# Tuning a nanobody against a HIRAN domain-containing protein

The target is a HIRAN domain-containing protein from Bacillota, possibly just one domain of it. The site spans helix, strand and loop residues, and mixes hydrophobic side chains with lysines and a glutamate.

Target sequence: MEEKRYFAIVCLNSYFGAKILKPGMNLVLKKEPENEFDAEAIGVYLEPVGKVGYVANSIHTVPRGCCSAGRLYDHFNEQAYGVVRFVLENTAIAEFWEEKPPKSYGQEQELLIIVKSNI

Starting nanobody (VHH): EVQLVESGGGLVQPGGSLRLSCAASGFSISSGLSIGWVRRAPGKGEELVARIVPLYDATYYADSVKGRFTISADISKNTAYLQMNSLRVEDTAVYYCARWIYSEDTNEDTSIWGQGTLVTVSS

Predicted starting complex, target first:
Amino acid sequence: MEEKRYFAIVCLNSYFGAKILKPGMNLVLKKEPENEFDAEAIGVYLEPVGKVGYVANSIHTVPRGCCSAGRLYDHFNEQAYGVVRFVLENTAIAEFWEEKPPKSYGQEQELLIIVKSNI
Amino acid sequence: EVQLVESGGGLVQPGGSLRLSCAASGFSISSGLSIGWVRRAPGKGEELVARIVPLYDATYYADSVKGRFTISADISKNTAYLQMNSLRVEDTAVYYCARWIYSEDTNEDTSIWGQGTLVTVSS
Repeated sequence: MEEKRYFAIVCLNSYFGAKILKPGMNLVLKKEPENEFDAEAIGVYLEPVGKVGYVANSIHTVPRGCCSAGRLYDHFNEQAYGVVRFVLENTAIAEFWEEKPPKSYGQEQELLIIVKSNI
Repeated sequence: EVQLVESGGGLVQPGGSLRLSCAASGFSISSGLSIGWVRRAPGKGEELVARIVPLYDATYYADSVKGRFTISADISKNTAYLQMNSLRVEDTAVYYCARWIYSEDTNEDTSIWGQGTLVTVSS
């Protein structure tokens, strides 16, 4: 039986804060191998906004039941994905996806805008 | 075509206030994009001052301006605003309105910039 993997998103307040995230939103994970402070750094992105935080990678910041960035690092090459599941005051918990997840309800607003632009 | 037109710059004394406006055309600021200001001072690089994502009412401020500057948006006018209070000499710069787009399909992290508006804080 394959267990789902989860990760925590930290550093949200250095970007837009946790309020930008809603359950069901799709996220993109991208490695930052040139990060001088953490060689296992994984940036978290929300389309079309951009970077919104990082995957937690400290023993002090990784919640019980979540994978650290280091544990996820070898499961993908250039990019992986997440789906927001819980939004807390200063962090969020997302489900890890190796491949692009299906669209969520939060993505339908963007599709409407795209259709309107092409008419 | 996409355009950003800034206004509201000028000369102001330290402790004073200015309000910058950024009128957007060719796209809706309610579309989930981010819009905001970057500043350039003589002899210094670019500094991201503030951003807003109007759809989510989500804001970001540089530490150097937190508590003094407020970014907002009026969707009905397709315009973003930067209220600058308690201005300091170090806030002197050209302020550019910018719009940012990220798309995983193109891996595009690009911006469209206005022509800039000069803010001078001096006695």

All structures and binding effects here are predictions, and none is measured. Numbering runs sequentially along each chain, without an antibody scheme.

At the start, the binder's CDR2 loop lies against target Phe16, Ile20 and Met25, while CDR3 meets the target stretch from Tyr45 to Gly50. Each step modifies the best design so far, called the working design.

## Step 1: Leu33 to Gly and Ile101 to Val

Binder Leu33, in CDR1, rests on target Pro48, which Ile101 in CDR3 only grazes. The model says these substitutions together strengthen the interface, and both enter the working design.

Both new residues merely brush Pro48, and binder Ala58 gains contact with target Lys19. Less bulk may let the loops settle better, though this step cannot separate the two substitutions.

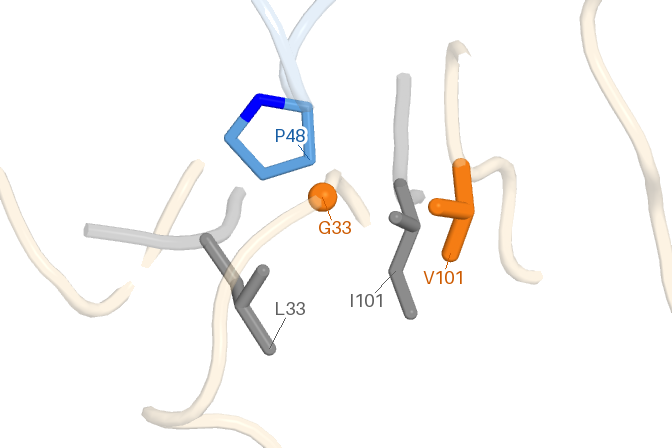
Leu33 to Gly and Ile101 to Val beside target Pro48, with old side chains gray, new ones orange and target residues blue. The close-ups each come from a single predicted structure, whose polar contacts are dashed; some don't hold up in repeat predictions, and the text doesn't count them.

## Step 2: Glu104 to Ala

In CDR3, Glu104 touches target Val28 and forms a salt bridge with target Lys100. It also makes a backbone hydrogen bond to target Glu47, despite their like charges. The Ala variant loses a great deal of predicted affinity.

The binder adopts a different pose, with Ala104 against target Asp38 and Asn57. In this design, the glutamate probably helps hold CDR3 in place.

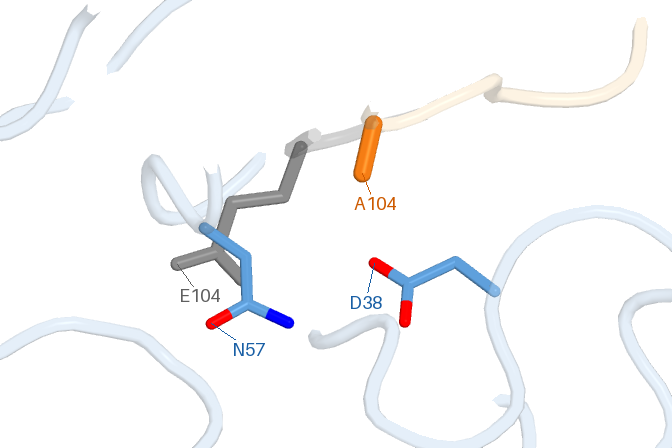
Glu104 to Ala near target Asp38 and Asn57, with the old binder laid onto the new pose.

## Step 3: Tyr102 to Val

Tyr102 in CDR3 lies across target Tyr45, Leu46, Glu47, Pro48 and Gly50, with a backbone-to-backbone hydrogen bond to Pro48. For the Val variant, computed affinity declines sharply.

No reliable pose emerges. Valine retains the backbone groups for that bond, so the likely problem is losing the broad aromatic surface.

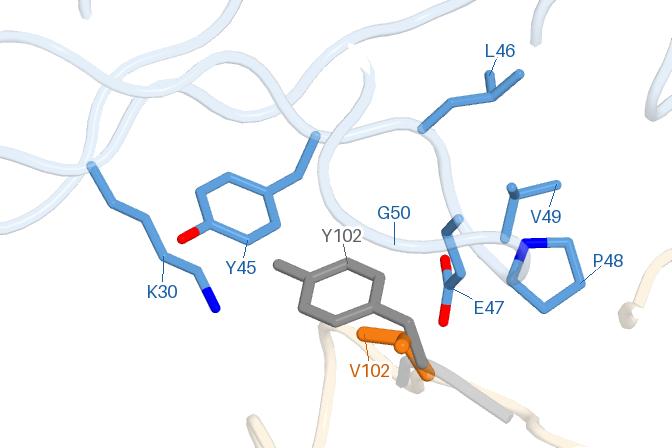
Tyr102 to Val, with target Lys30 and Tyr45 through Gly50.

## Step 4: Glu104 to Thr

Threonine replaces the binder glutamate that contacts target Val28, Glu47 and Lys100. This binder is predicted to bind more weakly than the working design.

Thr104 still touches Val28 and hydrogen-bonds to Glu47, but the Lys100 salt bridge is gone. With the rest of CDR3 as it stands, that loss seems to outweigh any relief of charge repulsion.

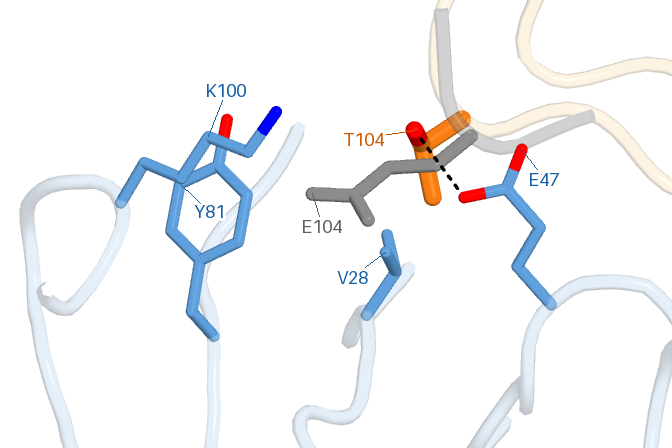
Glu104 to Thr among target Val28, Glu47, Tyr81 and Lys100.

## Step 5: Arg51 to Asn

Arg51 in CDR2 leans on target Phe16. With Asn here, the binder is expected to bind less strongly.

Asn51 still reaches Phe16, but binder Ala58 loses target Lys19. Arginine's long chain and flat, charged tip may suit the aromatic ring better, although the contacts leave this open.

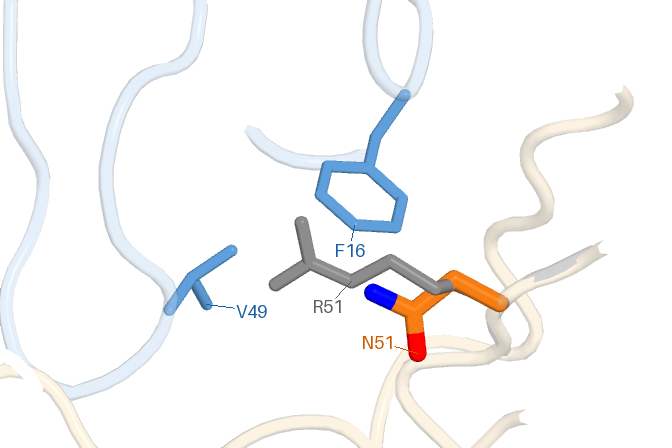
Arg51 to Asn beside target Phe16 and Val49.

## Step 6: Arg51 to Tyr and Trp100 to Met

Binder Arg51 sits against target Phe16, while Trp100 in CDR3 skims target Pro48. The model says this pair greatly weakens the interface.

The variant cannot be placed with confidence. Tyrosine may fit poorly at Phe16, or Trp100 may support the loop's shape, and either could account for the drop.

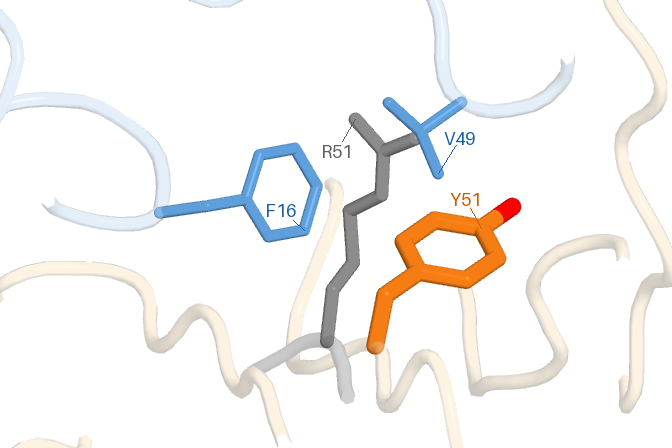
Arg51 to Tyr, with target Phe16 and Val49.

## Step 7: Val53 to Thr and Tyr56 to Phe

In CDR2, Val53 nestles among target Phe16, Ile20 and Val49, and Tyr56 covers target Ile20 and Met25. The double variant loses much of its predicted affinity.

There is no dependable pose to inspect. Threonine brings a hydroxyl to a greasy patch, while phenylalanine removes one from position 56, and their effects cannot be told apart.

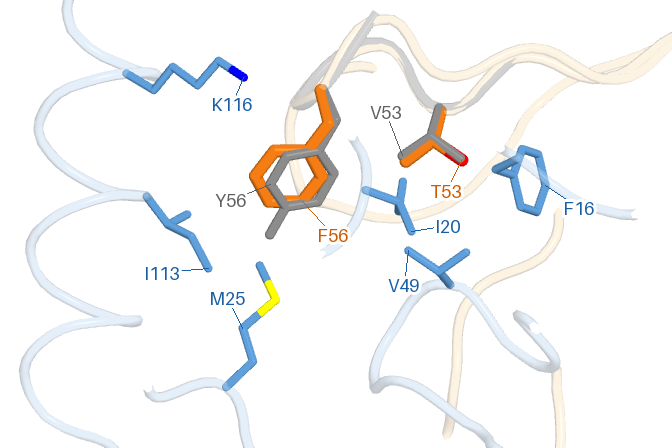
Val53 to Thr and Tyr56 to Phe, laid onto the earlier design's pose, with target Phe16, Ile20, Met25 and Val49.

## Step 8: Tyr56 to Ile

Here binder Tyr56, which covers target Ile20 and Met25, changes alone. For the Ile variant, modelled affinity falls steeply.

Ile56 keeps Ile20 and makes a backbone hydrogen bond to target Lys19, and binder Glu104 gains packing against target Lys100. The Met25 contact disappears, however, suggesting that the ring's reach matters more than these additions.

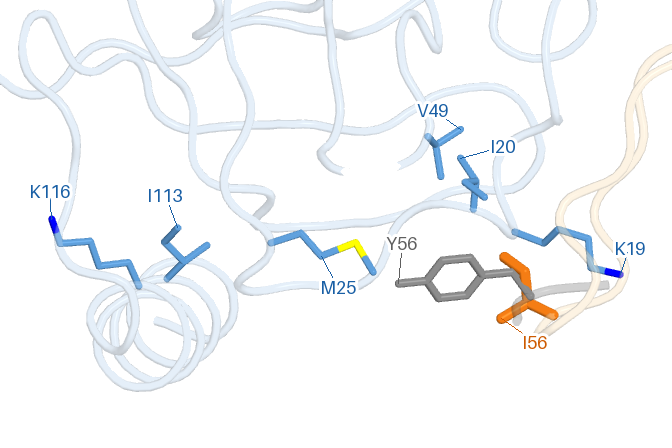
Tyr56 to Ile near target Lys19, Ile20 and Met25.

## Step 9: Val101 to Ile

Binder Val101, in glancing contact with target Pro48, reverts to isoleucine. This binder is predicted to bind about as strongly as the working design, so Val101 stays.

Ile101 sits more fully against Pro48, to no clear benefit. Because this variant differs from the start only by Gly33, the gain in step 1 probably comes from Leu33 to Gly.

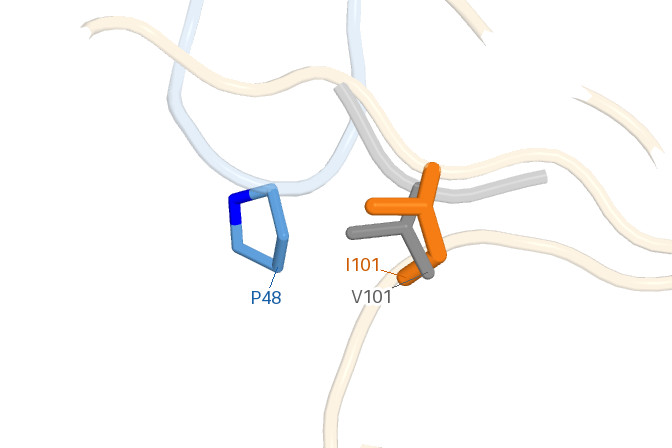
Val101 to Ile beside target Pro48.

## Step 10: Ser30 to Asn and Val53 to Phe

Ser30 in CDR1 has no consistent target contact, whereas binder Val53 meets target Phe16, Ile20 and Val49. With both substitutions, the binder is expected to bind far less strongly.

No convincing pose is found. Phenylalanine may overcrowd the space that valine fills, though a contribution from Asn30 cannot be excluded.

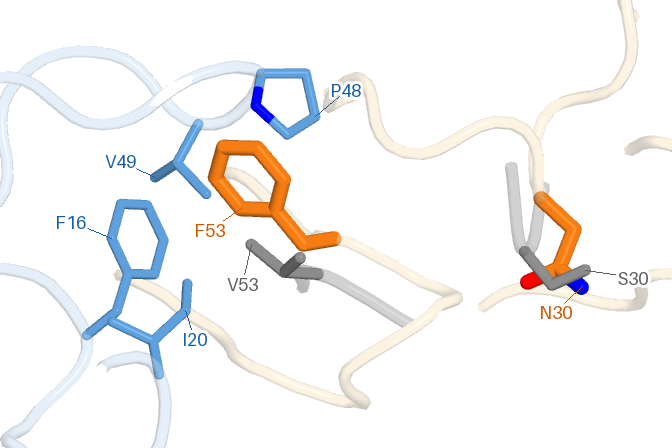
Ser30 to Asn and Val53 to Phe, with target Phe16, Ile20, Pro48 and Val49.

## Step 11: Gly32 to Tyr

Gly32 in CDR1 only just reaches target Pro48. The model says tyrosine here weakens the interface.

Tyr32 touches target Asn118, and binder Tyr56 picks up target Leu46, Pro48 and a hydrogen bond to the Glu47 backbone. Meanwhile, binder Val53 loses target Ile20 and binder Ala58 loses target Lys19. The added bulk seems to shift CDR2 away from the target helix.

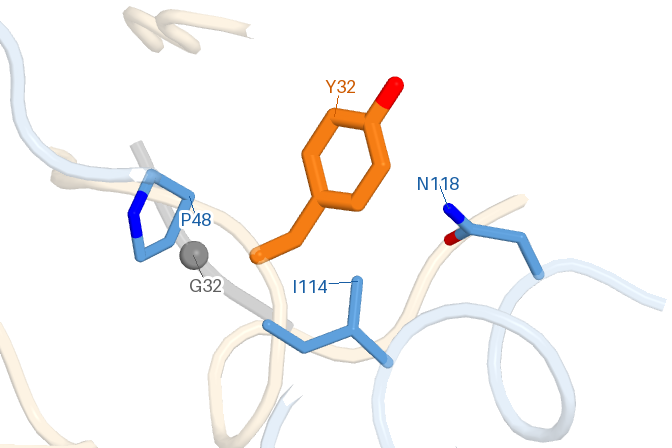
Gly32 to Tyr, with target Pro48, Ile114 and Asn118.

## Step 12: Gly33 to Thr and Asp109 to Phe

Binder Gly33 lightly touches target Pro48, as Asp109 in CDR3 does target Gly50. The variant suffers a large loss of predicted affinity.

Its placement is uncertain. Both substitutions add bulk near the same target segment, so crowding is plausible, but neither can be singled out.

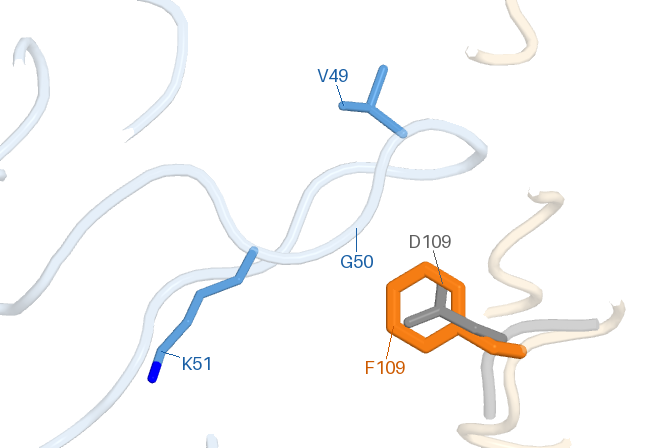
Asp109 to Phe near target Val49, Gly50 and Lys51.

## Step 13: Tyr102 to Trp

Binder Tyr102 spans target Tyr45 through Pro48, along with Gly50. For the Trp variant, computed affinity improves, and Trp102 joins the working design.

Trp102 preserves the backbone bond to Pro48 and extends to target Val28. Binder Asp57 gains a salt bridge with target Lys19, and binder Glu104 gains hydrogen bonds to target Gln79 and Tyr81. The larger ring likely fills this surface better and steadies both loops.

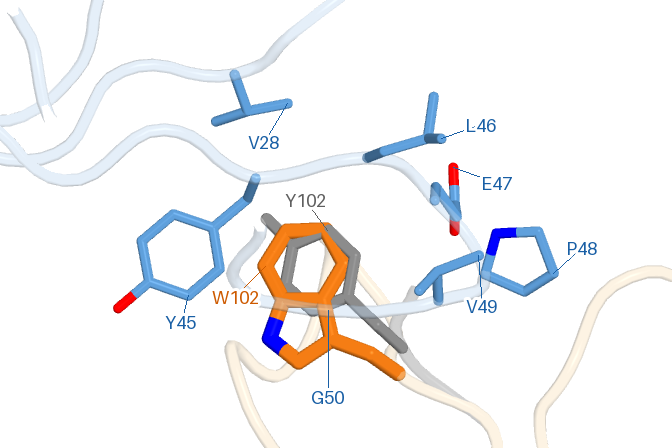
Tyr102 to Trp, with target Val28 and Tyr45 through Gly50.

## Step 14: Glu104 to Ala, alongside Trp102

Binder Glu104 now contacts target Val28, Glu47, Gln79, Tyr81 and Lys100. With Ala, this binder is predicted to bind about as strongly as the working design, which keeps Glu104.

Ala104 touches Val28 and makes backbone hydrogen bonds to target Lys30 and Glu47, while binder Trp102 also reaches Lys30. The same substitution is very costly in step 2, so tryptophan apparently anchors the loop well enough to make the glutamate dispensable.

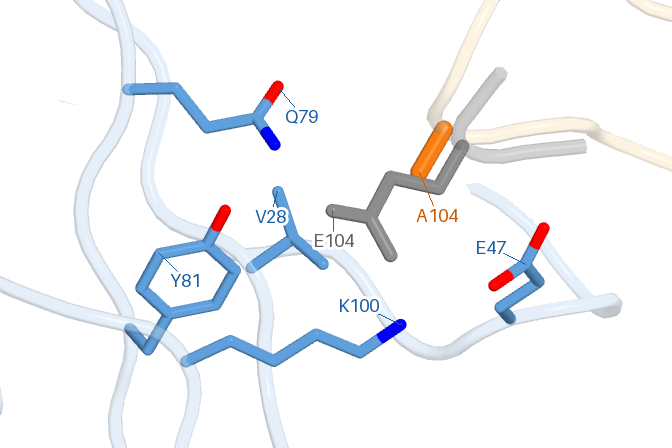
Glu104 to Ala among target Val28, Glu47, Gln79, Tyr81 and Lys100.

## Step 15: Gly32 to Glu and Asp109 to Asn

Binder Gly32 grazes target Pro48 and Val49, and binder Asp109 brushes Val49. With both substitutions, the binder is expected to bind less strongly.

Glu32 rests on Pro48, while Asn109 makes no lasting contact. A preference for glycine at position 32 would agree with step 11, but Asn109 may share the responsibility.

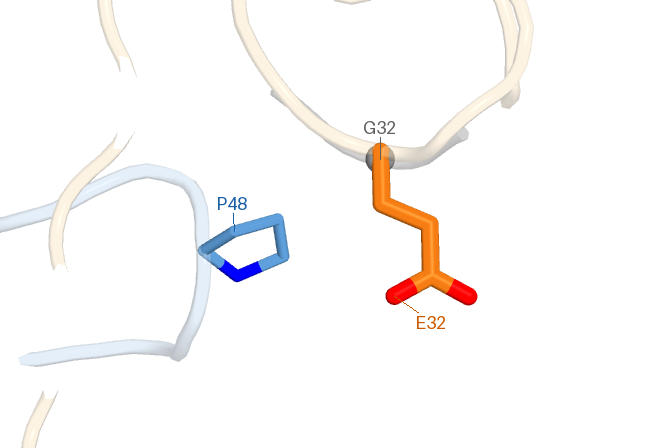
Gly32 to Glu beside target Pro48.

## Step 16: Glu104 to Val

Valine replaces binder Glu104, the polar partner of target Gln79, Tyr81 and Lys100. The model says this leaves the interface about as strong, and the working design is unchanged.

Val104 contacts target Val28 and Glu47 and retains the backbone hydrogen bond, while binder Trp102 again gains target Lys30. These contacts may offset the lost side-chain bonds.

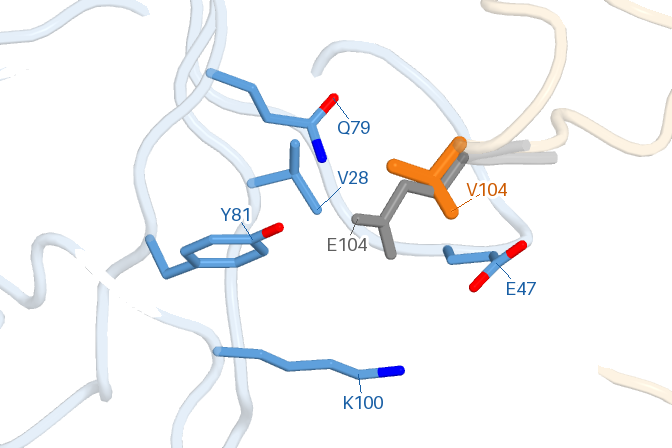
Glu104 to Val among target Val28, Glu47, Gln79, Tyr81 and Lys100.

## The resulting design

The best design carries Leu33 to Gly, Ile101 to Val and Tyr102 to Trp. It is predicted to bind far better than the starting nanobody, with moderate confidence in the modelled interface.

Final sequence: EVQLVESGGGLVQPGGSLRLSCAASGFSISSGGSIGWVRRAPGKGEELVARIVPLYDATYYADSVKGRFTISADISKNTAYLQMNSLRVEDTAVYYCARWVWSEDTNEDTSIWGQGTLVTVSS

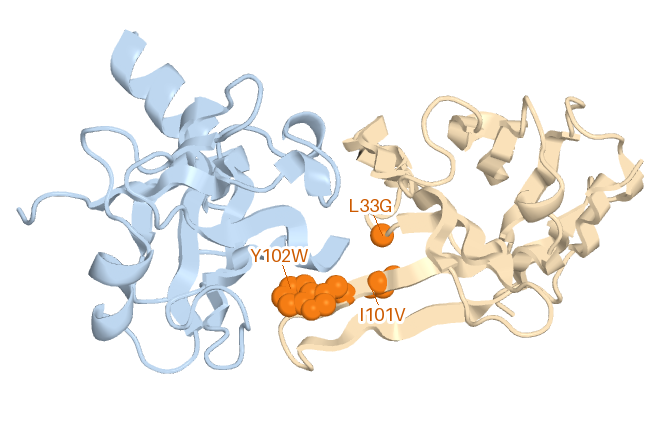
The whole final complex, with the target pale blue, the binder pale orange and side chains that differ from the start as orange spheres.

## What this target wants

The predictions favor a large aromatic at binder position 102, with Trp the best of those tried. It covers target Val28 and the Tyr45 to Gly50 segment while its backbone bonds to Pro48. Binder position 104 depends on that choice: it prefers Glu alongside Tyr102, but accepts Ala or Val alongside Trp102.

In CDR2, they favor long Arg51, compact hydrophobic Val53 and aromatic Tyr56 against the target patch of Phe16, Ile20, Met25 and Val49. The evidence for Val53 comes only from paired substitutions. In CDR1, glycines at 32 and 33 appear to suit the space near target Pro48.

The changes to avoid, on these predictions, are swapping the rings at binder positions 56 or 102 for branched aliphatic side chains, shortening Arg51, and adding bulk at 32 or, probably, 33.